# A nanobody against the phytanoyl-CoA dioxygenase PhyH

The site on PhyH, a phytanoyl-CoA dioxygenase from Actinomycetes, posed a problem of mixed chemistry. Tryptophans, prolines and leucine lay among charged side chains and polar backbone groups, many of them in loops. A binder had to cover the nonpolar surfaces without leaving buried polar groups unpaired.

Target sequence: MDIEGFVRDGHVVIRRAFDADVAAACRAVIWTALRSHGIDRADRGTWRIPKVEVECPPGGPFAAAAGGAALLDAVDALIGAGRWRAPIPAHGGMPVKFPSEDWPGGTGWHIEGNWWGGEDYWTDVRSTGRGLTAFFLFSDIGPDDAPTRLVSGSHLFVPPLLAAAGPAGMSGTAVAERLRPSVLHRPVTHATGRAGDVYLLHPFMVHTATWPHSGTTPRMMSQPGIAVPDGFDLDGTDPSPVARAIVQGLTLAPER

Starting nanobody: QVQLVESGGGLVQAGGSLRLSCAASGRTDSLDNIGWFRQAQGKEREFVATIIFFSRRGYYTNSVKGRFTISRDDATNTVYLQMNSLKPEDTAIYYCAAQSLLNTGPFYEEEAYDYWGQGTQVTVSS

Predicted structure:
Amino acid sequence: MDIEGFVRDGHVVIRRAFDADVAAACRAVIWTALRSHGIDRADRGTWRIPKVEVECPPGGPFAAAAGGAALLDAVDALIGAGRWRAPIPAHGGMPVKFPSEDWPGGTGWHIEGNWWGGEDYWTDVRSTGRGLTAFFLFSDIGPDDAPTRLVSGSHLFVPPLLAAAGPAGMSGTAVAERLRPSVLHRPVTHATGRAGDVYLLHPFMVHTATWPHSGTTPRMMSQPGIAVPDGFDLDGTDPSPVARAIVQGLTLAPER
Amino acid sequence: QVQLVESGGGLVQAGGSLRLSCAASGRTDSLDNIGWFRQAQGKEREFVATIIFFSRRGYYTNSVKGRFTISRDDATNTVYLQMNSLKPEDTAIYYCAAQSLLNTGPFYEEEAYDYWGQGTQVTVSS
Repeated sequence: MDIEGFVRDGHVVIRRAFDADVAAACRAVIWTALRSHGIDRADRGTWRIPKVEVECPPGGPFAAAAGGAALLDAVDALIGAGRWRAPIPAHGGMPVKFPSEDWPGGTGWHIEGNWWGGEDYWTDVRSTGRGLTAFFLFSDIGPDDAPTRLVSGSHLFVPPLLAAAGPAGMSGTAVAERLRPSVLHRPVTHATGRAGDVYLLHPFMVHTATWPHSGTTPRMMSQPGIAVPDGFDLDGTDPSPVARAIVQGLTLAPER
Repeated sequence: QVQLVESGGGLVQAGGSLRLSCAASGRTDSLDNIGWFRQAQGKEREFVATIIFFSRRGYYTNSVKGRFTISRDDATNTVYLQMNSLKPEDTAIYYCAAQSLLNTGPFYEEEAYDYWGQGTQVTVSS
């Protein structure tokens, strides 16, 4: 795993983090959950909603997806062993996207918030509550399957905004509103892959949805946070790659 | 900053074909898609077609599906609109437009497009 690439780009992918048969078992649970929304796998006429947020039970194949040695070793390397709260909730944060040209709406470029602030989810410069965001790919996601877009290196521009907001932090959508256009001239990575891949994102990774889904099968992925309840120390003593990237964003001139 | 230059418009008989070109220069690596809008006299400008750079997939308004094909030549940063089986109703000024990565709106809306060409006239006689 490329640790210095993670510090630079704000993301890394773990290919085959879980087996294809585990991914297939996860998809079967997702299809079962979709029935409560009137959606039947065998009847494409029921695939009328472009995006459906699905609630799946914890455990089972999702626990297997989250329990692979390669993934756990990567999370330990990025956050620090013993610093994050197991298990990773691979069942949570599951927007399913169906083939559709209908516009489902969207929030634009944003970062994830970590706690409810009364009107939106908020974060702070320590990333209190979140050490990483994980994208679990339960289906194959190609260029036509509405892959999420990541702005490589954008996590380095976020810390000065959050530091200026002070200890109370700032709304995740307000961060995106204040990001300068030059951040979005950086390379964009599309989170494509095969079922069984996991993307690990810096908590300050700027990302957005892609539209439309012009593929043939639903895009099935989850995007849970990996919990670090107390956030990171930013005094330069924390060796974790996540903290190093935050400190780098605070000490570098982000524009030349 | 992106500049777009259209060419290839003209007069053609109904049933004929034209190929429009849109040459893009400048910061083209900041773009999500390049497409075409058209405006007939006395009407509002309407979406015609676009090509998404990452997926290389073209999208079309219903009235041109099957007759128009959009394509991109990456080497020259040029987007083409091949217009076949032209009808008098296709008569309009055709505008090339580029949507930046900064603007995440739907590609069939004018407001999603940050850069526009000058337009080229297409006239289809009966």

Residues were numbered sequentially along each chain, with no antibody numbering scheme. All structures and outcomes came from computational prediction, and none was confirmed by experiment. Each mutant was compared with the parent, the best design up to that point.

## 1. Y59F/Y108L

The Y59F/Y108L mutant ranked lower and was set aside. In the binder's CDR2, Y59 had rested on target P212 and hydrogen-bonded to S214. Phenylalanine touched both but lacked the hydroxyl for that bond. In CDR3, Y108 had lain against target W211, whereas leucine found no steady partner. Either loss could have contributed.

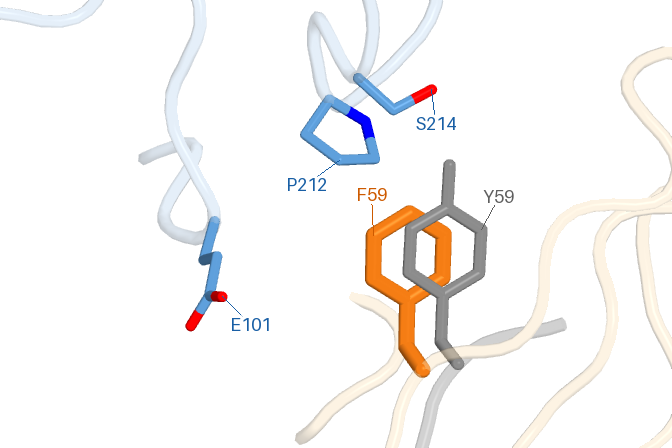
Y59F beside target E101, P212 and S214, with the old side chain gray, the new one orange and target residues blue. Each close-up shows one of several predicted models, with close polar atoms joined by dashes; some don't hold up in repeat predictions, and the text doesn't count them.

## 2. I52T

I52T ranked far lower than the parent. The binder's I52, in CDR2, had made no lasting target contact, yet the threonine mutant could not be placed with confidence. The contacts did not explain this, although isoleucine may have supported the loop from within.

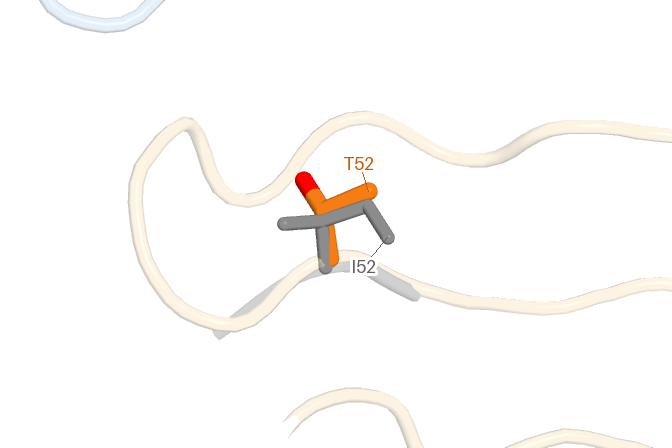
I52T laid onto the parent's pose, with no target residue near enough to draw.

## 3. T104F

T104F left the ranking about the same and was not kept. In CDR3, threonine had touched target G108 and W109, while phenylalanine met W103, G106 and G108. The backbone hydrogen bond from binder L101 to target W109 disappeared, so the ring seemed to trade one interaction for another.

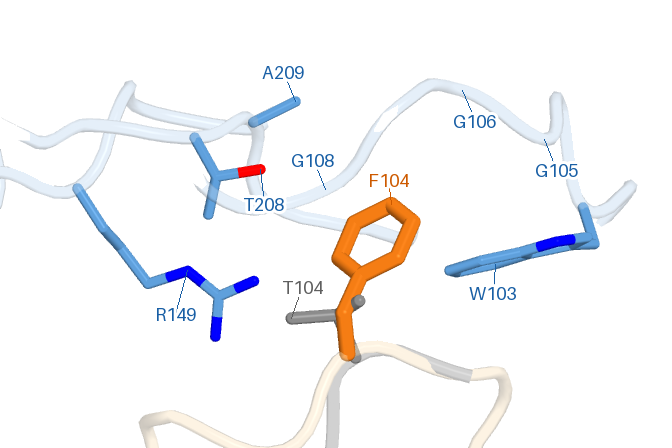
T104F among target residues including W103, G106 and G108.

## 4. D32E/S100G

With D32E/S100G, the design ranked lower and was dropped. The binder's D32, in CDR1, had formed a salt bridge with target R149, while S100 in CDR3 had no regular partner. The mutant's pose was uncertain. Glutamate kept the charge but may have been too long, or glycine may have loosened CDR3.

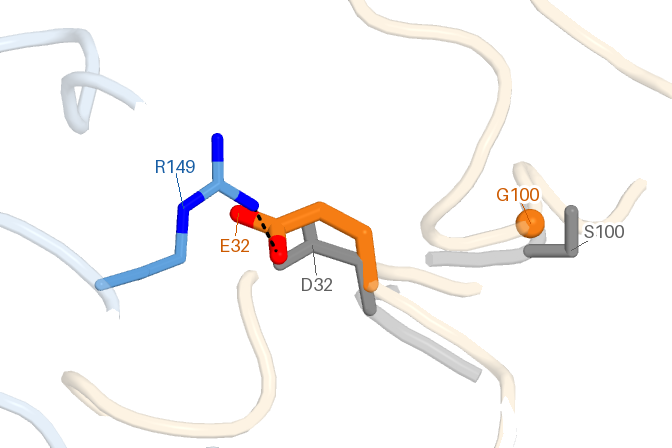
D32E/S100G with target R149.

## 5. R27S

R27S made no appreciable difference in rank, and the parent stayed. The CDR1 arginine had leaned on target H185, which serine only grazed. That contact apparently contributed little.

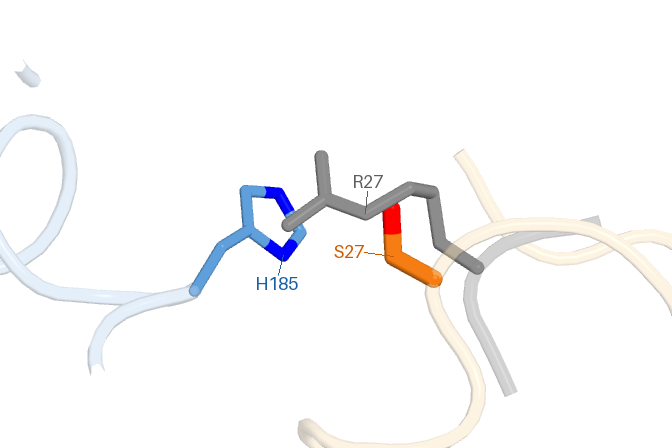
R27S near target H185.

## 6. L101Q

L101Q ranked higher and became the parent. The CDR3 leucine had touched target V188 and made a backbone hydrogen bond to W109. Glutamine kept that bond, lay against H185 and added hydrogen bonds to the target backbone at L184, H185 and R186. Its amide probably satisfied polar groups at the end of a helix, which leucine could not do. Meanwhile, binder S30 replaced R27 against H185.

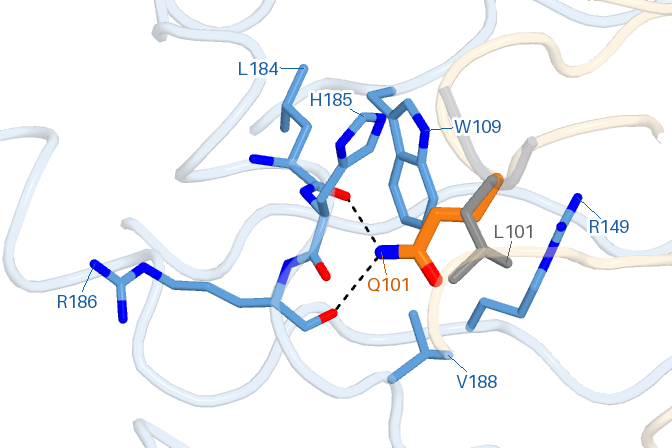
L101Q with target residues including W109, L184, H185, R186 and V188.

## 7. R57M/S100R

The R57M/S100R mutant ranked far lower and was discarded. R57, in CDR2, had formed a salt bridge with target D144 and a hydrogen bond to S214, while binder S100 had only brushed H185. No reliable pose emerged. Methionine could not supply the charge, and arginine at 100 may have crowded the interface, but the effects were not separable.

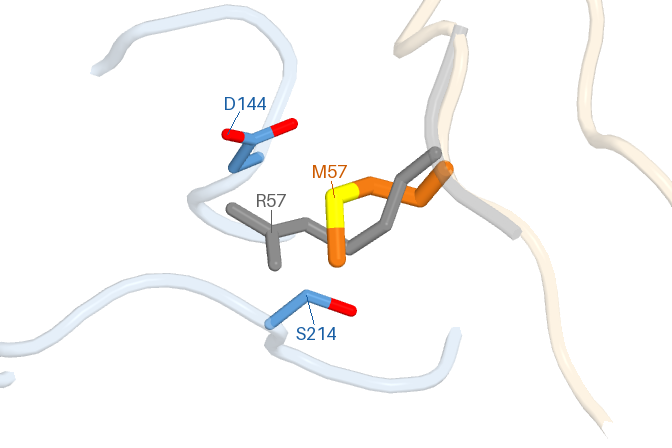
R57M with target D144 and S214.

## 8. Y59F/L102I

Y59F/L102I ranked higher, and both replacements were carried forward. F59 kept the tyrosine's contacts with target E101, P212 and S214, apart from the hydrogen bond to S214. In CDR3, I102 sat against target L184 and H185, as leucine had. A subtly better nonpolar fit was possible, but the contacts showed no clear cause, and neither replacement was tested alone. The result did suggest that the hydroxyl at 59 was dispensable in this setting.

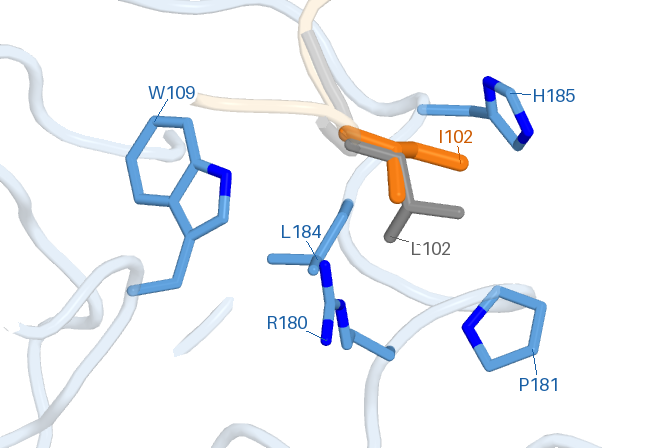
L102I near target residues including P181, L184 and H185.

## 9. R57T/P106G

R57T/P106G ranked far below the parent. The binder's R57 had engaged target D144 and S214, and P106 in CDR3 had nestled against W103 and W211. The mutant had no dependable placement. It lacked both a positive charge and a rigid ring, and either absence might have been responsible.

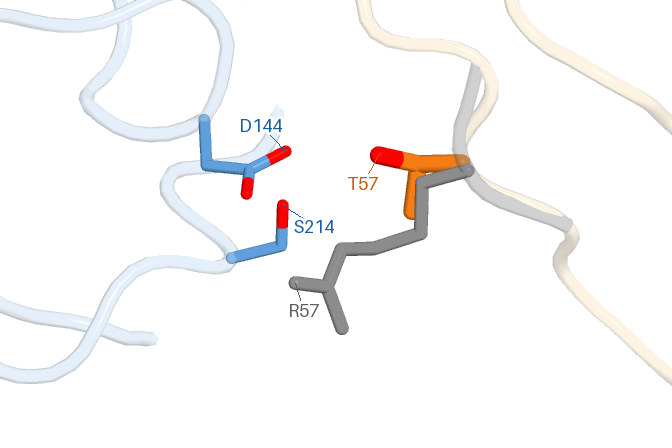
R57T laid onto the parent's pose, beside target D144 and S214.

## 10. R57Y

R57Y, made alone, ranked far lower. The nanobody adopted a different pose, with the tyrosine against target A163 and L250 and the arginine's bonds to D144 and S214 gone. A bulky, neutral ring apparently could not stand in for arginine in the original arrangement.

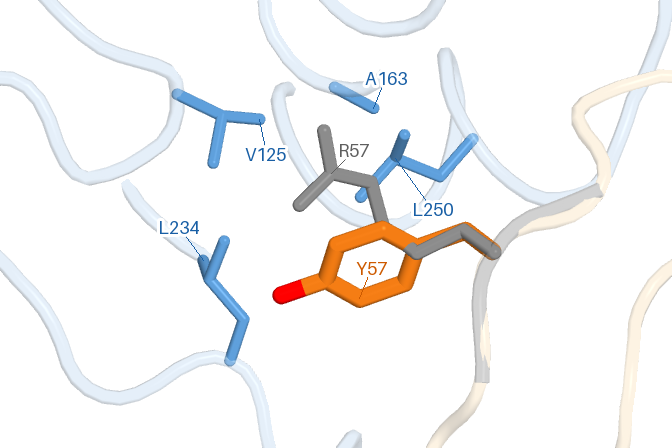
R57Y with the old binder laid onto the new pose, near target V125, A163, L234 and L250.

## 11. R57S

The R57S mutant ranked lower, so arginine was retained. Serine hydrogen-bonded to target D144 and S214 but could not form the salt bridge, and binder K65 gained one with target E101. These interactions may have made the fall milder than with tyrosine, without fully replacing the charge pair at D144.

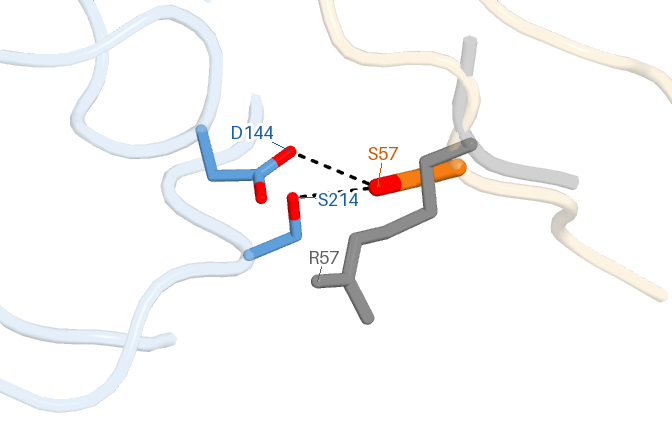
R57S with target D144 and S214.

## 12. P106Q

P106Q ranked far lower than the parent. Proline had fitted against target W103 and W211, whereas the glutamine mutant yielded no trustworthy pose. Proline offers aromatic rings a compact nonpolar surface and also restrains its own loop, and a flexible polar residue probably served neither role.

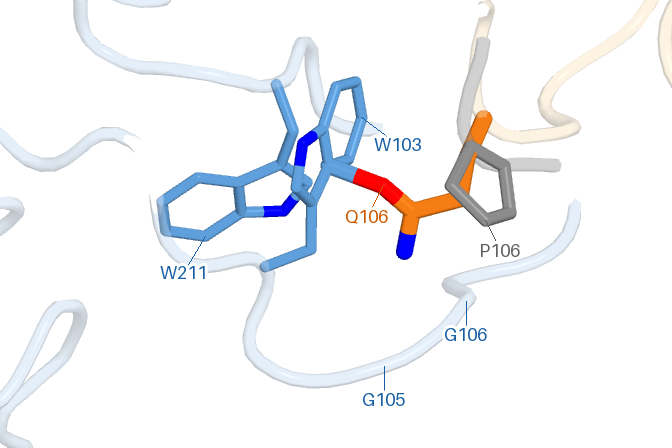
P106Q with target W103, G105, G106 and W211.

## 13. F54Q

With F54Q, the design ranked far lower. The CDR2 phenylalanine had covered target P143, H190 and T192, and without it the binder's position was poorly defined. This patch seemed to need a broad nonpolar face that an amide could not provide.

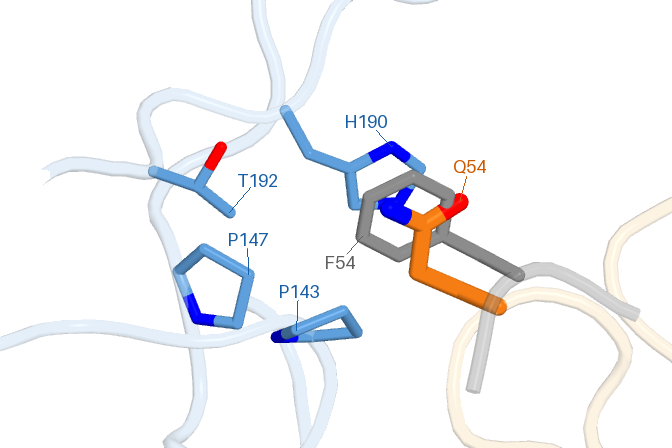
F54Q with target P143, P147, H190 and T192.

## 14. F107Y

F107Y ranked about level with the parent and was not adopted. Both rings at this CDR3 position lay against target W211 and P212. The added hydroxyl was tolerated but found no evident use.

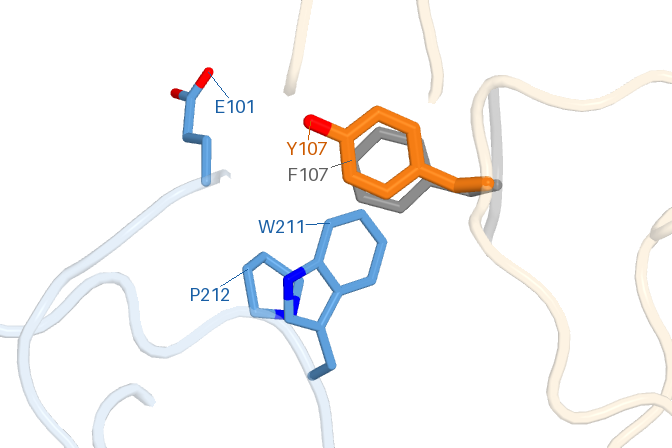
F107Y with target E101, W211 and P212.

## 15. S30T

S30T ranked higher, giving a new parent. In CDR1, serine had both touched and hydrogen-bonded to target H185. Threonine kept the touch, while the hydrogen bond passed to binder S100. The extra methyl group may have improved the fit around the histidine while leaving it a polar partner.

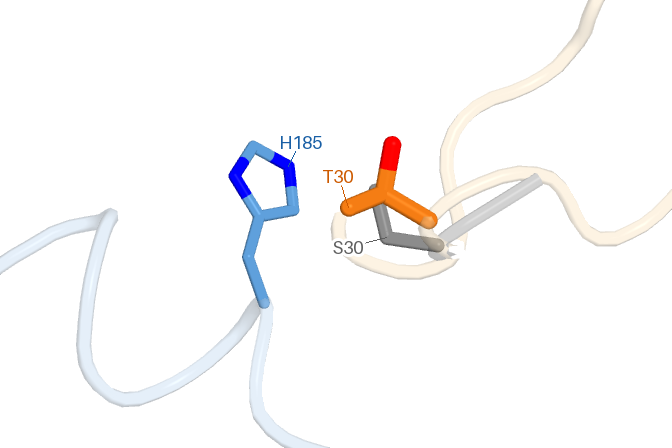
S30T beside target H185.

## 16. G105F

The G105F mutant ranked far lower and was not kept. The binder's CDR3 glycine had barely reached target W103, and phenylalanine made no stable contact. Binder Q101 lost its backbone bond to W109 and instead engaged target R149 and V188. The salt bridge from binder D32 to R149 vanished, as did the hydrogen bond from S100 to H185. These changes suggested that the loop depended on glycine's small size or backbone freedom.

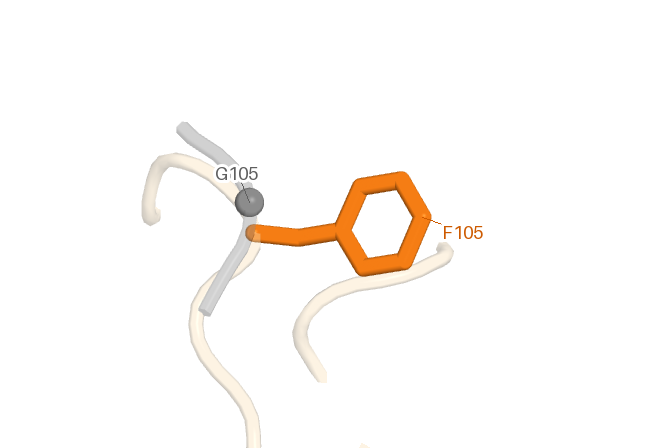
G105F, with no target residue close enough to show.

## 17. P106A/F107V

P106A/F107V ranked far lower, leaving the parent in place. The binder's proline had touched target W103 and W211, and its phenylalanine W211 and P212. The smaller residues reached only W103. Binder Y108 also moved from W211 to W103, and F59 lost touch with S214. Losing the cluster around W211 was a likely cause, though neither replacement could be singled out.

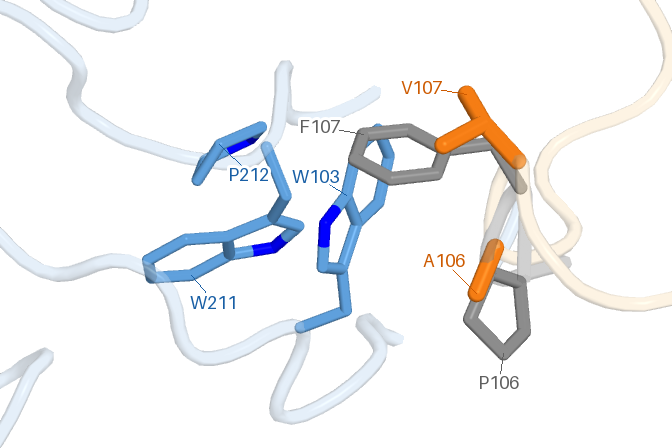
P106A/F107V with target W103, W211 and P212.

## What the target favored

The best design carried S30T/Y59F/L101Q/L102I. It ranked far higher than the starting nanobody, and its interface was predicted with confidence.

Final nanobody: QVQLVESGGGLVQAGGSLRLSCAASGRTDTLDNIGWFRQAQGKEREFVATIIFFSRRGFYTNSVKGRFTISRDDATNTVYLQMNSLKPEDTAIYYCAAQSQINTGPFYEEEAYDYWGQGTQVTVSS

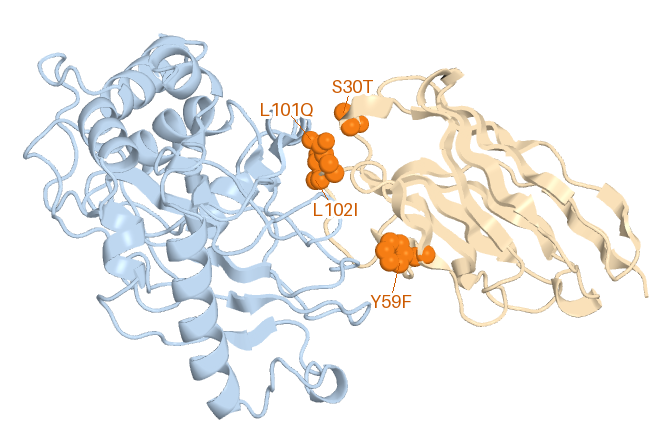
The final complex, with the target pale blue, the binder pale orange and side chains that differ from the start as orange spheres.

The predictions favored rings on the target's nonpolar patches. Binder F54 covered target P143, H190 and T192. Binder P106, F107 and Y108 gathered around target W211, with tyrosine serving equally well at 107, and F59 lay against P212.

Polar groups were favored where they had specific partners. Arginine at binder position 57 paired with target D144 and outranked every alternative tried. Binder D32 paired with target R149, although it was never varied alone. The gains clustered near target L184 and H185: glutamine at 101 for hydrogen bonds to the backbone, threonine at 30 against the histidine and, jointly with F59, isoleucine at 102.

The models disfavored removing the charge at 57, putting glutamine at 54 or 106, and shrinking 106 and 107 together. They also argued against threonine at 52 and a bulky ring at 105, where the original residues scarcely met the target but may have held the binding loops in shape.